A tyrosine on the last strand of a DUF424 domain-containing protein from Caldisphaera is the landmark of the site considered here. Two phenylalanines follow it at alternate positions, giving the end of the chain a row of aromatic rings.

The target sequence is: MSYYINIINLETGEIMISMADKEIIGKKFEQRDGIVIDVDQNFYGSKLVDDEEALIYLKSADILILTGSKIVDMAIKEGIVNPDSVLEINGVKHVQVYKFAF

The starting design, an 83-residue minibinder, is: EEEIIKFHFDPSGTGKRKYASMDAIVYRNEDGSVDIELTVRTSDGDEYVKRVNVPPSDASSLNDIKLAVAEKLTEFVREIERR

Here is the predicted structure of the unmutated complex.
Amino acid sequence: MSYYINIINLETGEIMISMADKEIIGKKFEQRDGIVIDVDQNFYGSKLVDDEEALIYLKSADILILTGSKIVDMAIKEGIVNPDSVLEINGVKHVQVYKFAF
Amino acid sequence: EEEIIKFHFDPSGTGKRKYASMDAIVYRNEDGSVDIELTVRTSDGDEYVKRVNVPPSDASSLNDIKLAVAEKLTEFVREIERR
Repeated sequence: MSYYINIINLETGEIMISMADKEIIGKKFEQRDGIVIDVDQNFYGSKLVDDEEALIYLKSADILILTGSKIVDMAIKEGIVNPDSVLEINGVKHVQVYKFAF
Repeated sequence: EEEIIKFHFDPSGTGKRKYASMDAIVYRNEDGSVDIELTVRTSDGDEYVKRVNVPPSDASSLNDIKLAVAEKLTEFVREIERR
């Protein structure tokens, strides 16, 4: 089992991490109203991590962009993601999280 | 200008203010730049809106636009926290 990951350092100093389930990389998902989830490998990265490593990144990032039911469900289980914020298109879950720490 | 993408961020954090939603709408301009309209709503009902322009060199790919949105949203939230 594997998740693609990309680690992006913002100019403001925050760490943005994008992760996608391996099985859906490179796919696009569209609703009738034209909304598209594009699981672009350039954005989600080419590095693969397992569940244990993925959880470490979920906890450490300032901004998360997660696509795929496996990674999103893991983040919900760990209390990192509010399920009410999850977009679901054709059975694929997507969420963006801004962790505002003071 | 033409709307090309919307972002919705889940505000998860422990800042001094509780946030209800954070959204960005991206518009492509005729010169190739993009405008990002940021809307931040607080749980107590306040709404903050800011529109910023990003030059074409920083908006040439979807990845560039995603990065720009995250950076501009971060800056805007910090401005709101200073108020």

Every structure and binding outcome here is a computational estimate, and none has been measured. Each mutant edits the best binder so far, called the reference.

## Mutant 1: N63Q

Grafting N63Q onto the starting design leaves its predicted grip on the target about the same. The edit lengthens an amide side chain in the binder's helix by one methylene group. Neither version settles into a reliable pose, so there are no contacts to compare, and Asn63 stays.

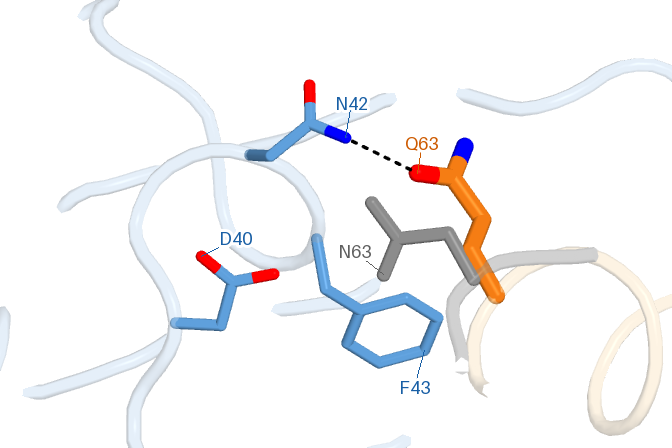
N63Q is shown near the target's Asp40, Asn42 and Phe43, with the old side chain gray, the new one orange and target residues blue. Throughout, dashed lines are the polar contacts of just the one model drawn; the discussion ignores those that don't recur across predictions.

## Mutant 2: V69I

Think of V69I as a predicted upgrade to binding. The binder now takes a definite pose, with Ile69 of its helix just grazing the target's Tyr98. So light a touch hardly explains the gain, although the larger side chain may help seat the helix. This mutant becomes the reference.

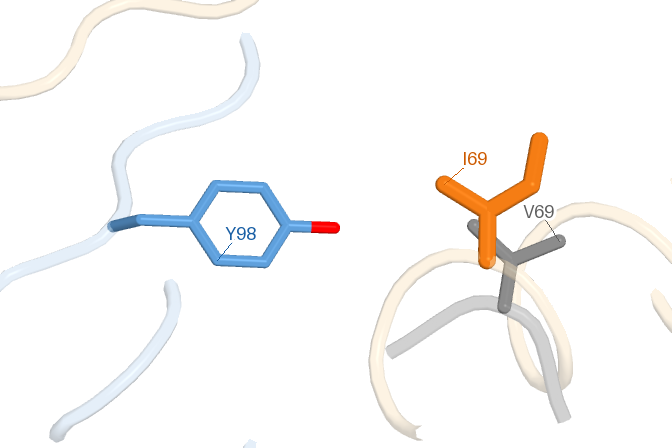
V69I is shown beside the target's Tyr98.

## Mutant 3: A70Y

Introduced into this binder, A70Y is a predicted setback for binding. Ala70 of the binder's helix rests against the target's Tyr98, whereas the tyrosine mutant has no dependable pose. A space that suits a methyl group is probably too tight for a ring. Ala70 is retained.

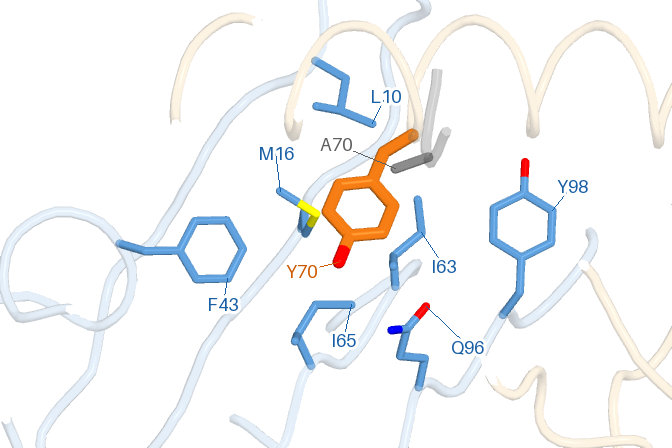
A70Y is shown among target residues including Met16, Ile63, Ile65 and Tyr98.

## Mutant 4: L62F

If L62F is introduced, the computed verdict for binding is little change. Leu62, at the start of the binder's helix, lies against the target's Val36, and phenylalanine extends that contact to Ile35 and Ile37. The binder's Lys66 also gains a hydrogen bond to the target's Tyr44, and its Thr74 meets the target's Phe100. The added contacts bring no clear benefit, so Leu62 stays.

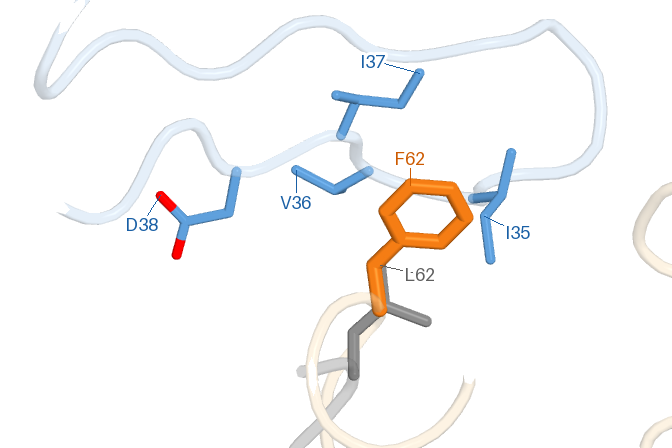
L62F is shown with the target's Ile35, Val36, Ile37 and Asp38.

## Mutant 5: L73K

Under L73K, the interface is expected to become weaker. Leu73 of the binder's helix presses on the target's Tyr98, and with lysine there the pose becomes uncertain. Covering a charged amine costs it the water around it, which likely makes it a poor substitute in this hydrophobic contact. The edit is dropped.

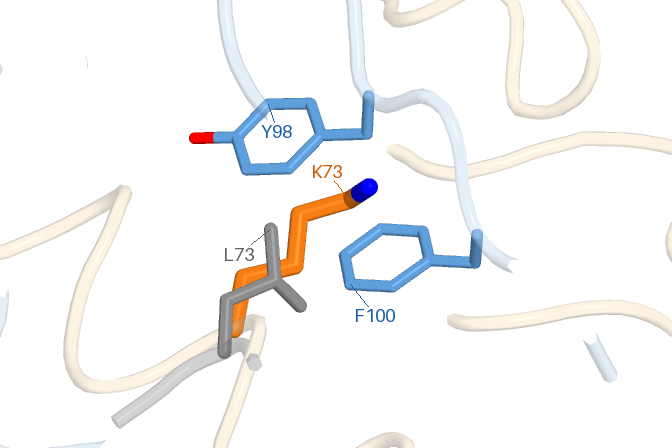
L73K is shown next to the target's Tyr98 and Phe100.

## Mutant 6: T14R/N63L

In the model, T14R/N63L appears to compromise binding. In the reference, Thr14 on the binder's second strand pairs its backbone with that of the target's Phe100, while Asn63 on the helix sits against the target's Phe43. The double mutant has no reliable pose. Either edit could be responsible, and neither is kept.

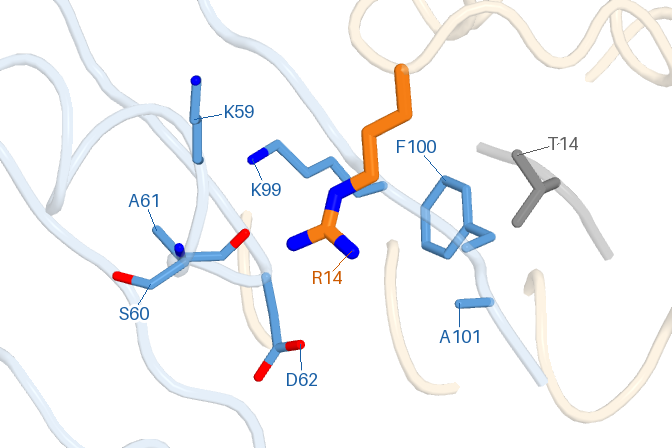
T14R is laid onto the earlier design's pose, near target residues including Asp62, Lys99, Phe100 and Ala101.

## Mutant 7: N63K

Grafting N63K onto the reference loosens its predicted grip on the target. The binder's Asn63 lies against the target's Phe43, but the lysine mutant cannot be placed with confidence. A long, charged side chain may fit this spot less well than a neutral amide. Asn63 remains.

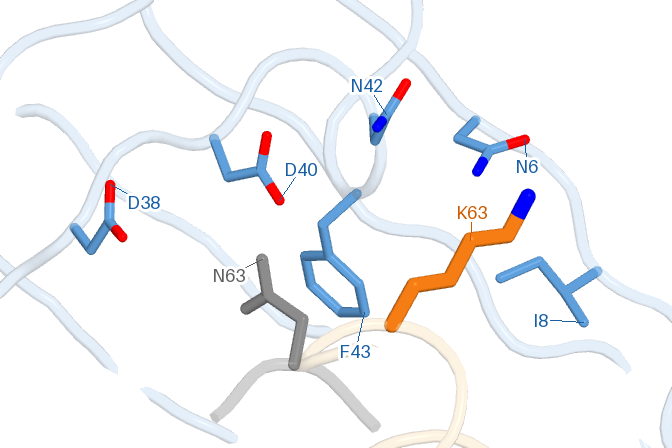
N63K is shown among target residues including Asp38, Asp40 and Phe43.

## Mutant 8: D10N

Think of D10N as an upgrade to modelled binding. Asp10, on the binder's second strand, only brushes the target's Asn82 and Ser85, whereas Asn10 hydrogen-bonds to Ser85 through its backbone. The binder's Ser12 also gains a hydrogen bond to the target's Ile80 backbone, and its Thr74 settles on the target's Phe100. The two side chains have nearly the same shape, so losing the charge plausibly lets the strand lie closer. Asn10 is carried forward.

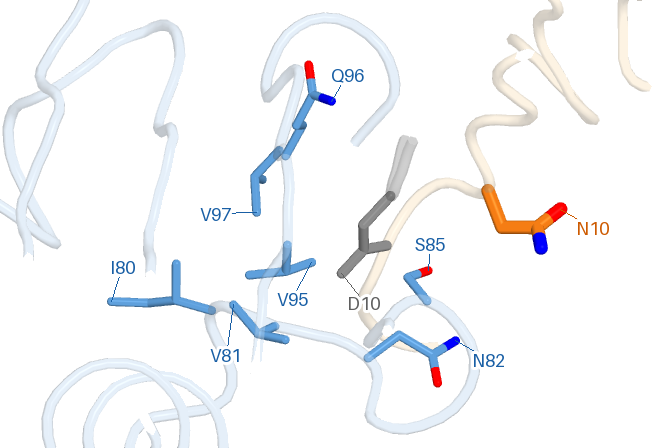
D10N is shown with target residues including Ile80, Asn82, Ser85 and Gln96.

## Mutant 9: T14N

Introduced into this binder, T14N is predicted to be roughly neutral for binding. In the present reference, the binder's Thr14 has no lasting target contact, and asparagine merely skims the target's Gly79. The binder's Asn10 gains contact with the target's Asn82, while its Ser12 loses the bond to the target's Ile80. With little at stake here in this pose, Thr14 stays.

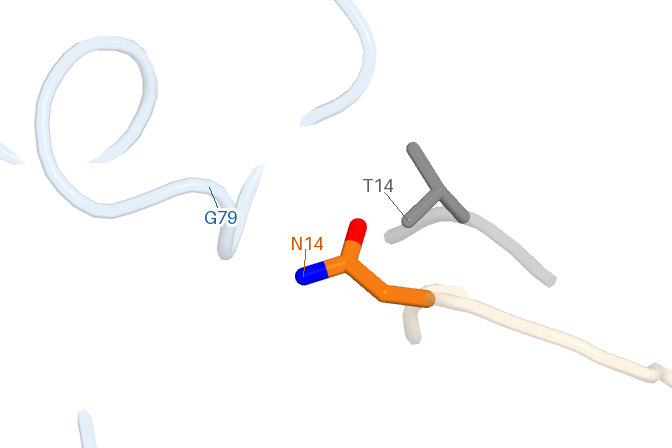
T14N is shown near the target's Gly79, with the old binder laid onto the new pose.

## Mutant 10: S12T/G13V

If S12T/G13V is introduced, the predicted verdict for binding is improvement. Beforehand, the binder's Ser12 bonds to the target's Ile80 backbone and touches Val81, while the binder's Gly13 makes no steady contact. The pose now shifts: Thr12 pairs backbone to backbone with the target's Tyr98 and Phe100, and Val13 lies on Phe100 and Phe102.

The binder's His8 gains contacts with the target's Asp84 and Ser85, although its Pro11 leaves the target's Phe102 and its Arg78 leaves the target's Thr12. Both new residues are β-branched and favor an extended backbone, which probably helps the two strands pair. Their separate contributions are unknown, and both enter the reference.

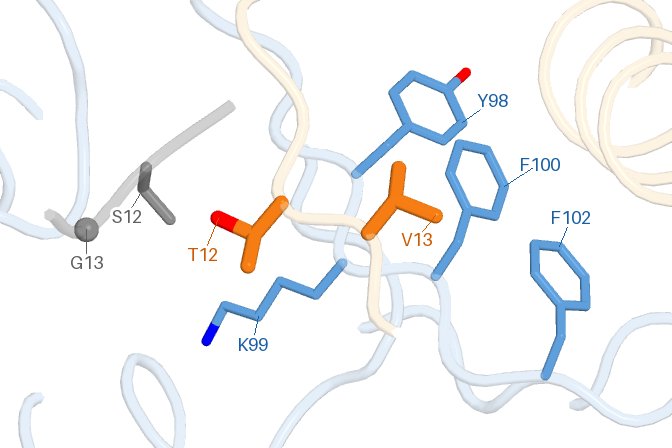
S12T/G13V is shown with the target's Tyr98, Lys99, Phe100 and Phe102, with the old binder laid onto the new pose.

## Mutant 11: T14N

Under T14N, made now in the new reference, the computed interface becomes weaker. The binder's Thr14 here forms backbone hydrogen bonds with the target's Phe100 and Phe102 and touches Ala101, whereas asparagine holds no steady contact. The binder's His8 also loses the target's Asp84 and Ser85, and new contacts along the helix do not compensate. Asparagine is a poorer strand former than threonine, which seems to matter once this position is paired with the target. Thr14 is retained.

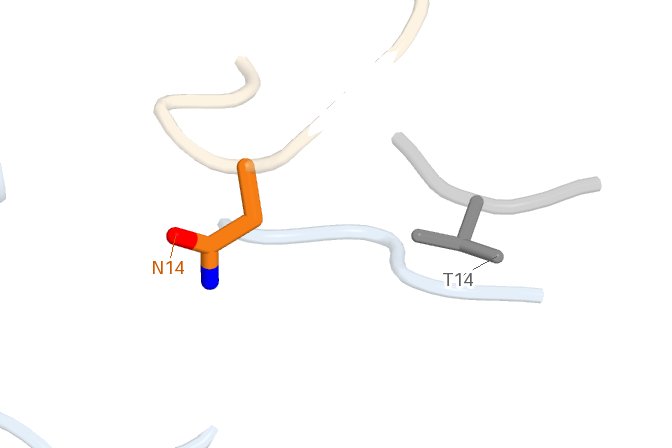
T14N is shown with the old binder laid onto the new pose and no target residue close enough to be drawn.

## Mutant 12: K66V

By the calculations, K66V appears to boost binding. Lys66 of the binder's helix touches and hydrogen-bonds to the target's His94, while valine nestles against Ile65 and Gln96 instead. The binder's Leu62 gains contact with the target's Ile37, and the backbone of its Ala70 bonds to the target's Tyr98. A compact nonpolar group likely seats the helix well enough to outweigh the lost bond. Val66 joins the reference.

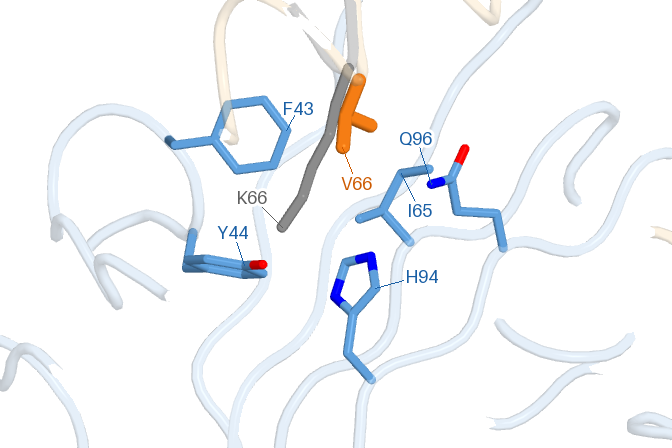
K66V is shown with the target's Phe43, Tyr44, Ile65, His94 and Gln96.

## Mutant 13: P11F

Grafting P11F onto the reference tightens its predicted grip. Pro11, on the binder's second strand, touches the target's Tyr98 and Phe100, but phenylalanine touches only Tyr98. Next door, the binder's Asn10 trades contact with the target's Asn82 and a bond to Ser85 for contact with Val81 and a bond to the Ile80 backbone. The gain may come less from the ring than from removing proline, which constrains a strand's shape. Phe11 is kept.

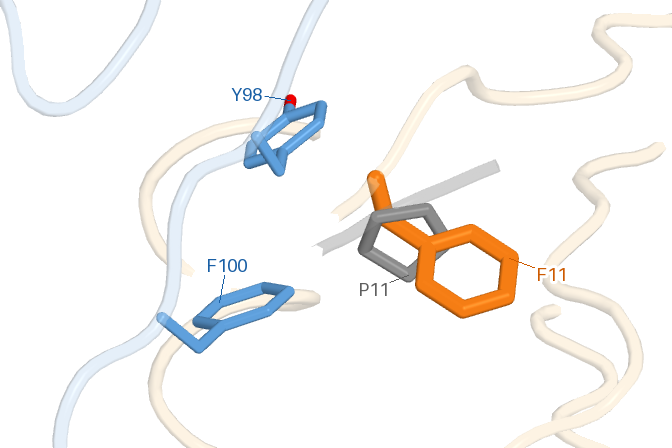
P11F is shown beside the target's Tyr98 and Phe100.

## Mutant 14: L73E/V77D

Think of L73E/V77D as a large predicted downgrade to binding. On the binder's helix, Leu73 covers the target's Tyr98 and Phe100, and Val77 covers Phe100 and Phe102. With both replaced by acids, no reliable pose remains. Carboxylates are probably costly to bury against these rings, though the blame cannot be divided between the edits. Both are discarded.

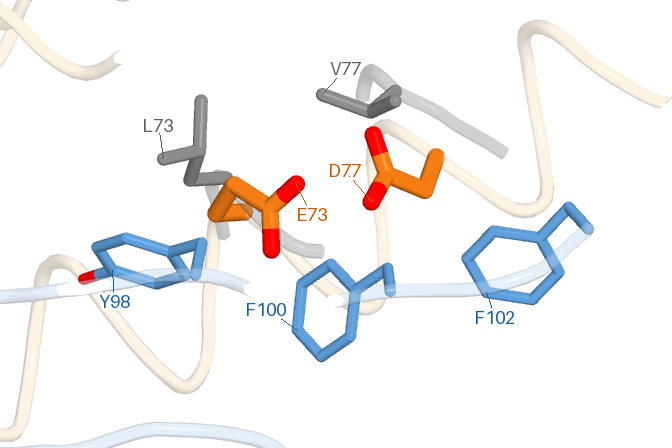
L73E/V77D is shown with the target's Tyr98, Phe100 and Phe102.

## Mutant 15: A70K

Introduced into this binder, A70K is a setback for computed binding. Lysine reaches past the target's Tyr98 to Leu10, Met16 and Ile63, but the backbone bond from the binder's Ala70 to Tyr98 disappears. Hydrogen bonds around the binder's His8 and Asn10 also rearrange. The wider reach puts a charge among hydrophobic residues, and the earlier tyrosine result suggests that size itself is a problem. Ala70 stays.

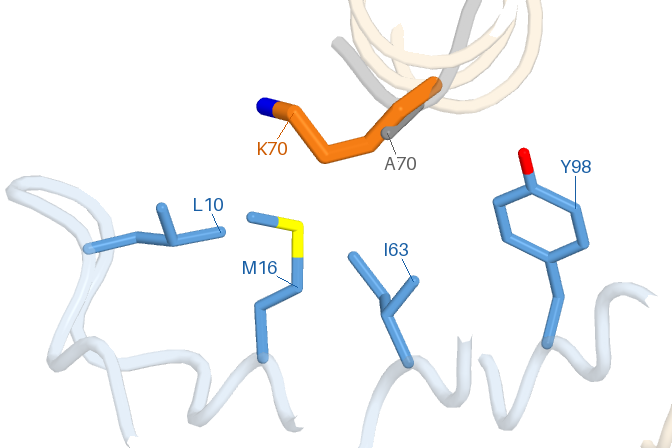
A70K is shown with the target's Leu10, Met16, Ile63 and Tyr98.

## Mutant 16: L62P

If L62P is introduced, the modelled verdict for binding is improvement. The binder's Leu62 touches the target's Ile37, whereas proline lies along Ile35, Val36 and Asp38. The binder's Val66 gains the target's Phe43 and its Ile5 moves from the target's Ile35 to Val36, while its His8 and Asn10 give up backbone bonds to the target's Ser85. Proline is well tolerated in a helix's first turn, and since phenylalanine brought no benefit here, rigidity or fit may count for more than bulk. Pro62 is carried forward.

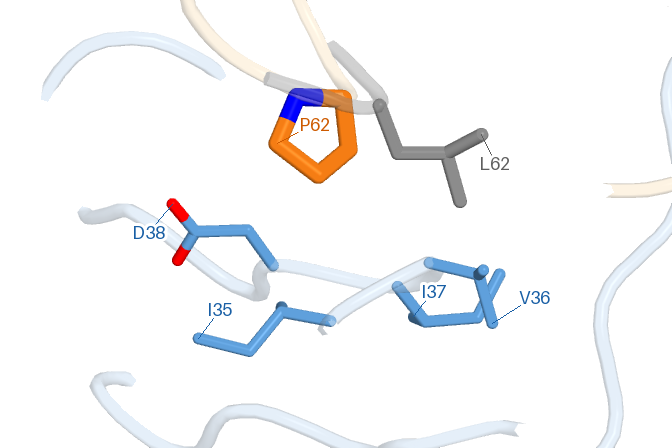
L62P is shown with the target's Ile35, Val36, Ile37 and Asp38.

## Mutant 17: E81N

Under E81N, the predicted interface is neither clearly stronger nor clearly weaker. Near the end of the binder's helix, glutamate and asparagine both touch the target's Phe102, although the binder's Leu73 loses the target's Phe100 in the mutant. The charge seems to matter little at this edge of the interface. Glu81 remains.

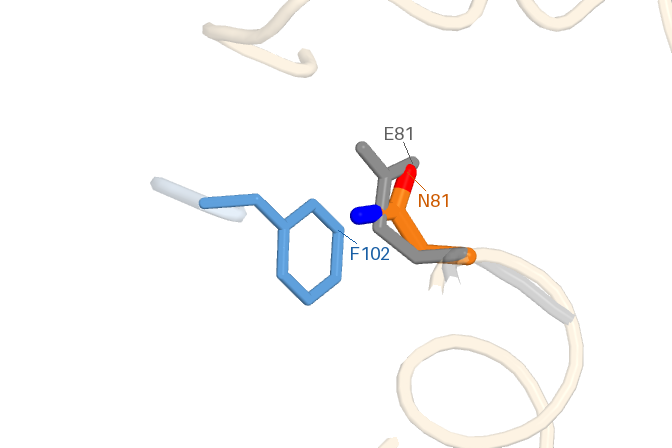
E81N is shown next to the target's Phe102.

## Mutant 18: V77L

In the model, V77L appears to compromise binding. Leucine meets the target's Phe100 and Phe102 just as the binder's Val77 does, but the binder's Met22 and Leu73 both lose Phe100. A new bond from the binder's Arg78 to the target's Thr12 backbone does not make up for this. The longer side chain may hold its neighbors off the ring, and Val77 is retained.

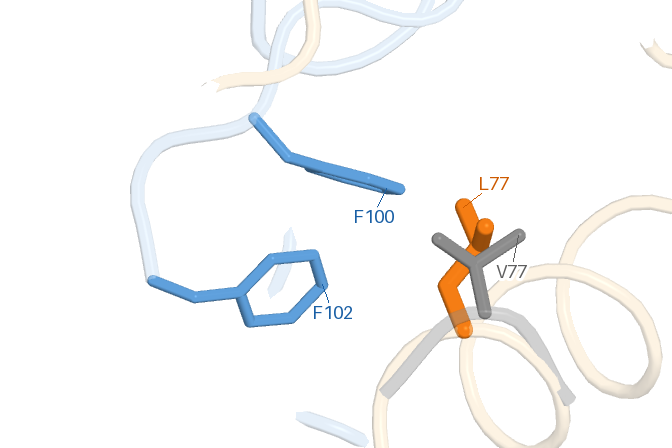
V77L is shown with the target's Phe100 and Phe102.

## What the target wants

The best design carries D10N/P11F/S12T/G13V/L62P/K66V/V69I. It has a confidently modelled interface and is predicted to bind far better than the start.

Its sequence is: EEEIIKFHFNFTVTGKRKYASMDAIVYRNEDGSVDIELTVRTSDGDEYVKRVNVPPSDASSPNDIVLAIAEKLTEFVREIERR

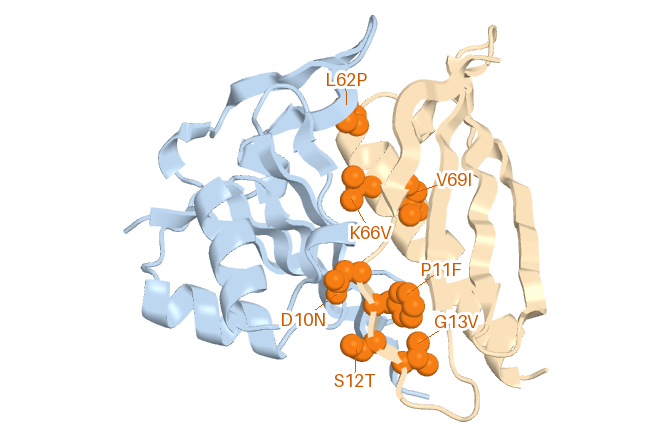
The final complex is shown with the target pale blue, the binder pale orange and the side chains that differ from the start as orange spheres.

The predictions favor a binder strand that pairs with the target's backbone from Gln96 to Phe102. Binder positions 10 to 14 supply it, with a neutral amide at 10, phenylalanine in preference to proline at 11, and β-branched residues at 12, 13 and 14.

They also favor closely fitted nonpolar side chains over the target's Tyr98, Phe100 and Phe102, where the binder's helix offers a small Ala70, Leu73 and a compact Val77. Toward the start of that helix, the binder's Pro62 suits the target's stretch from Ile35 to Asp38, its Val66 sits on the target's Phe43 and Ile65, and its Asn63 bonds to the target's Asp38 backbone. Isoleucine is preferred at binder position 69, although it has no clear contact in the final complex.

Charge finds a place at the rim, where the binder's Glu3 and Arg78 form modelled salt bridges with the target's Arg32 and Glu14, respectively. The predictions disfavor charge against the aromatic row, lysine at binder positions 63 and 66, extra bulk at 70 or 77, and a poor strand former at 14 once that position is paired.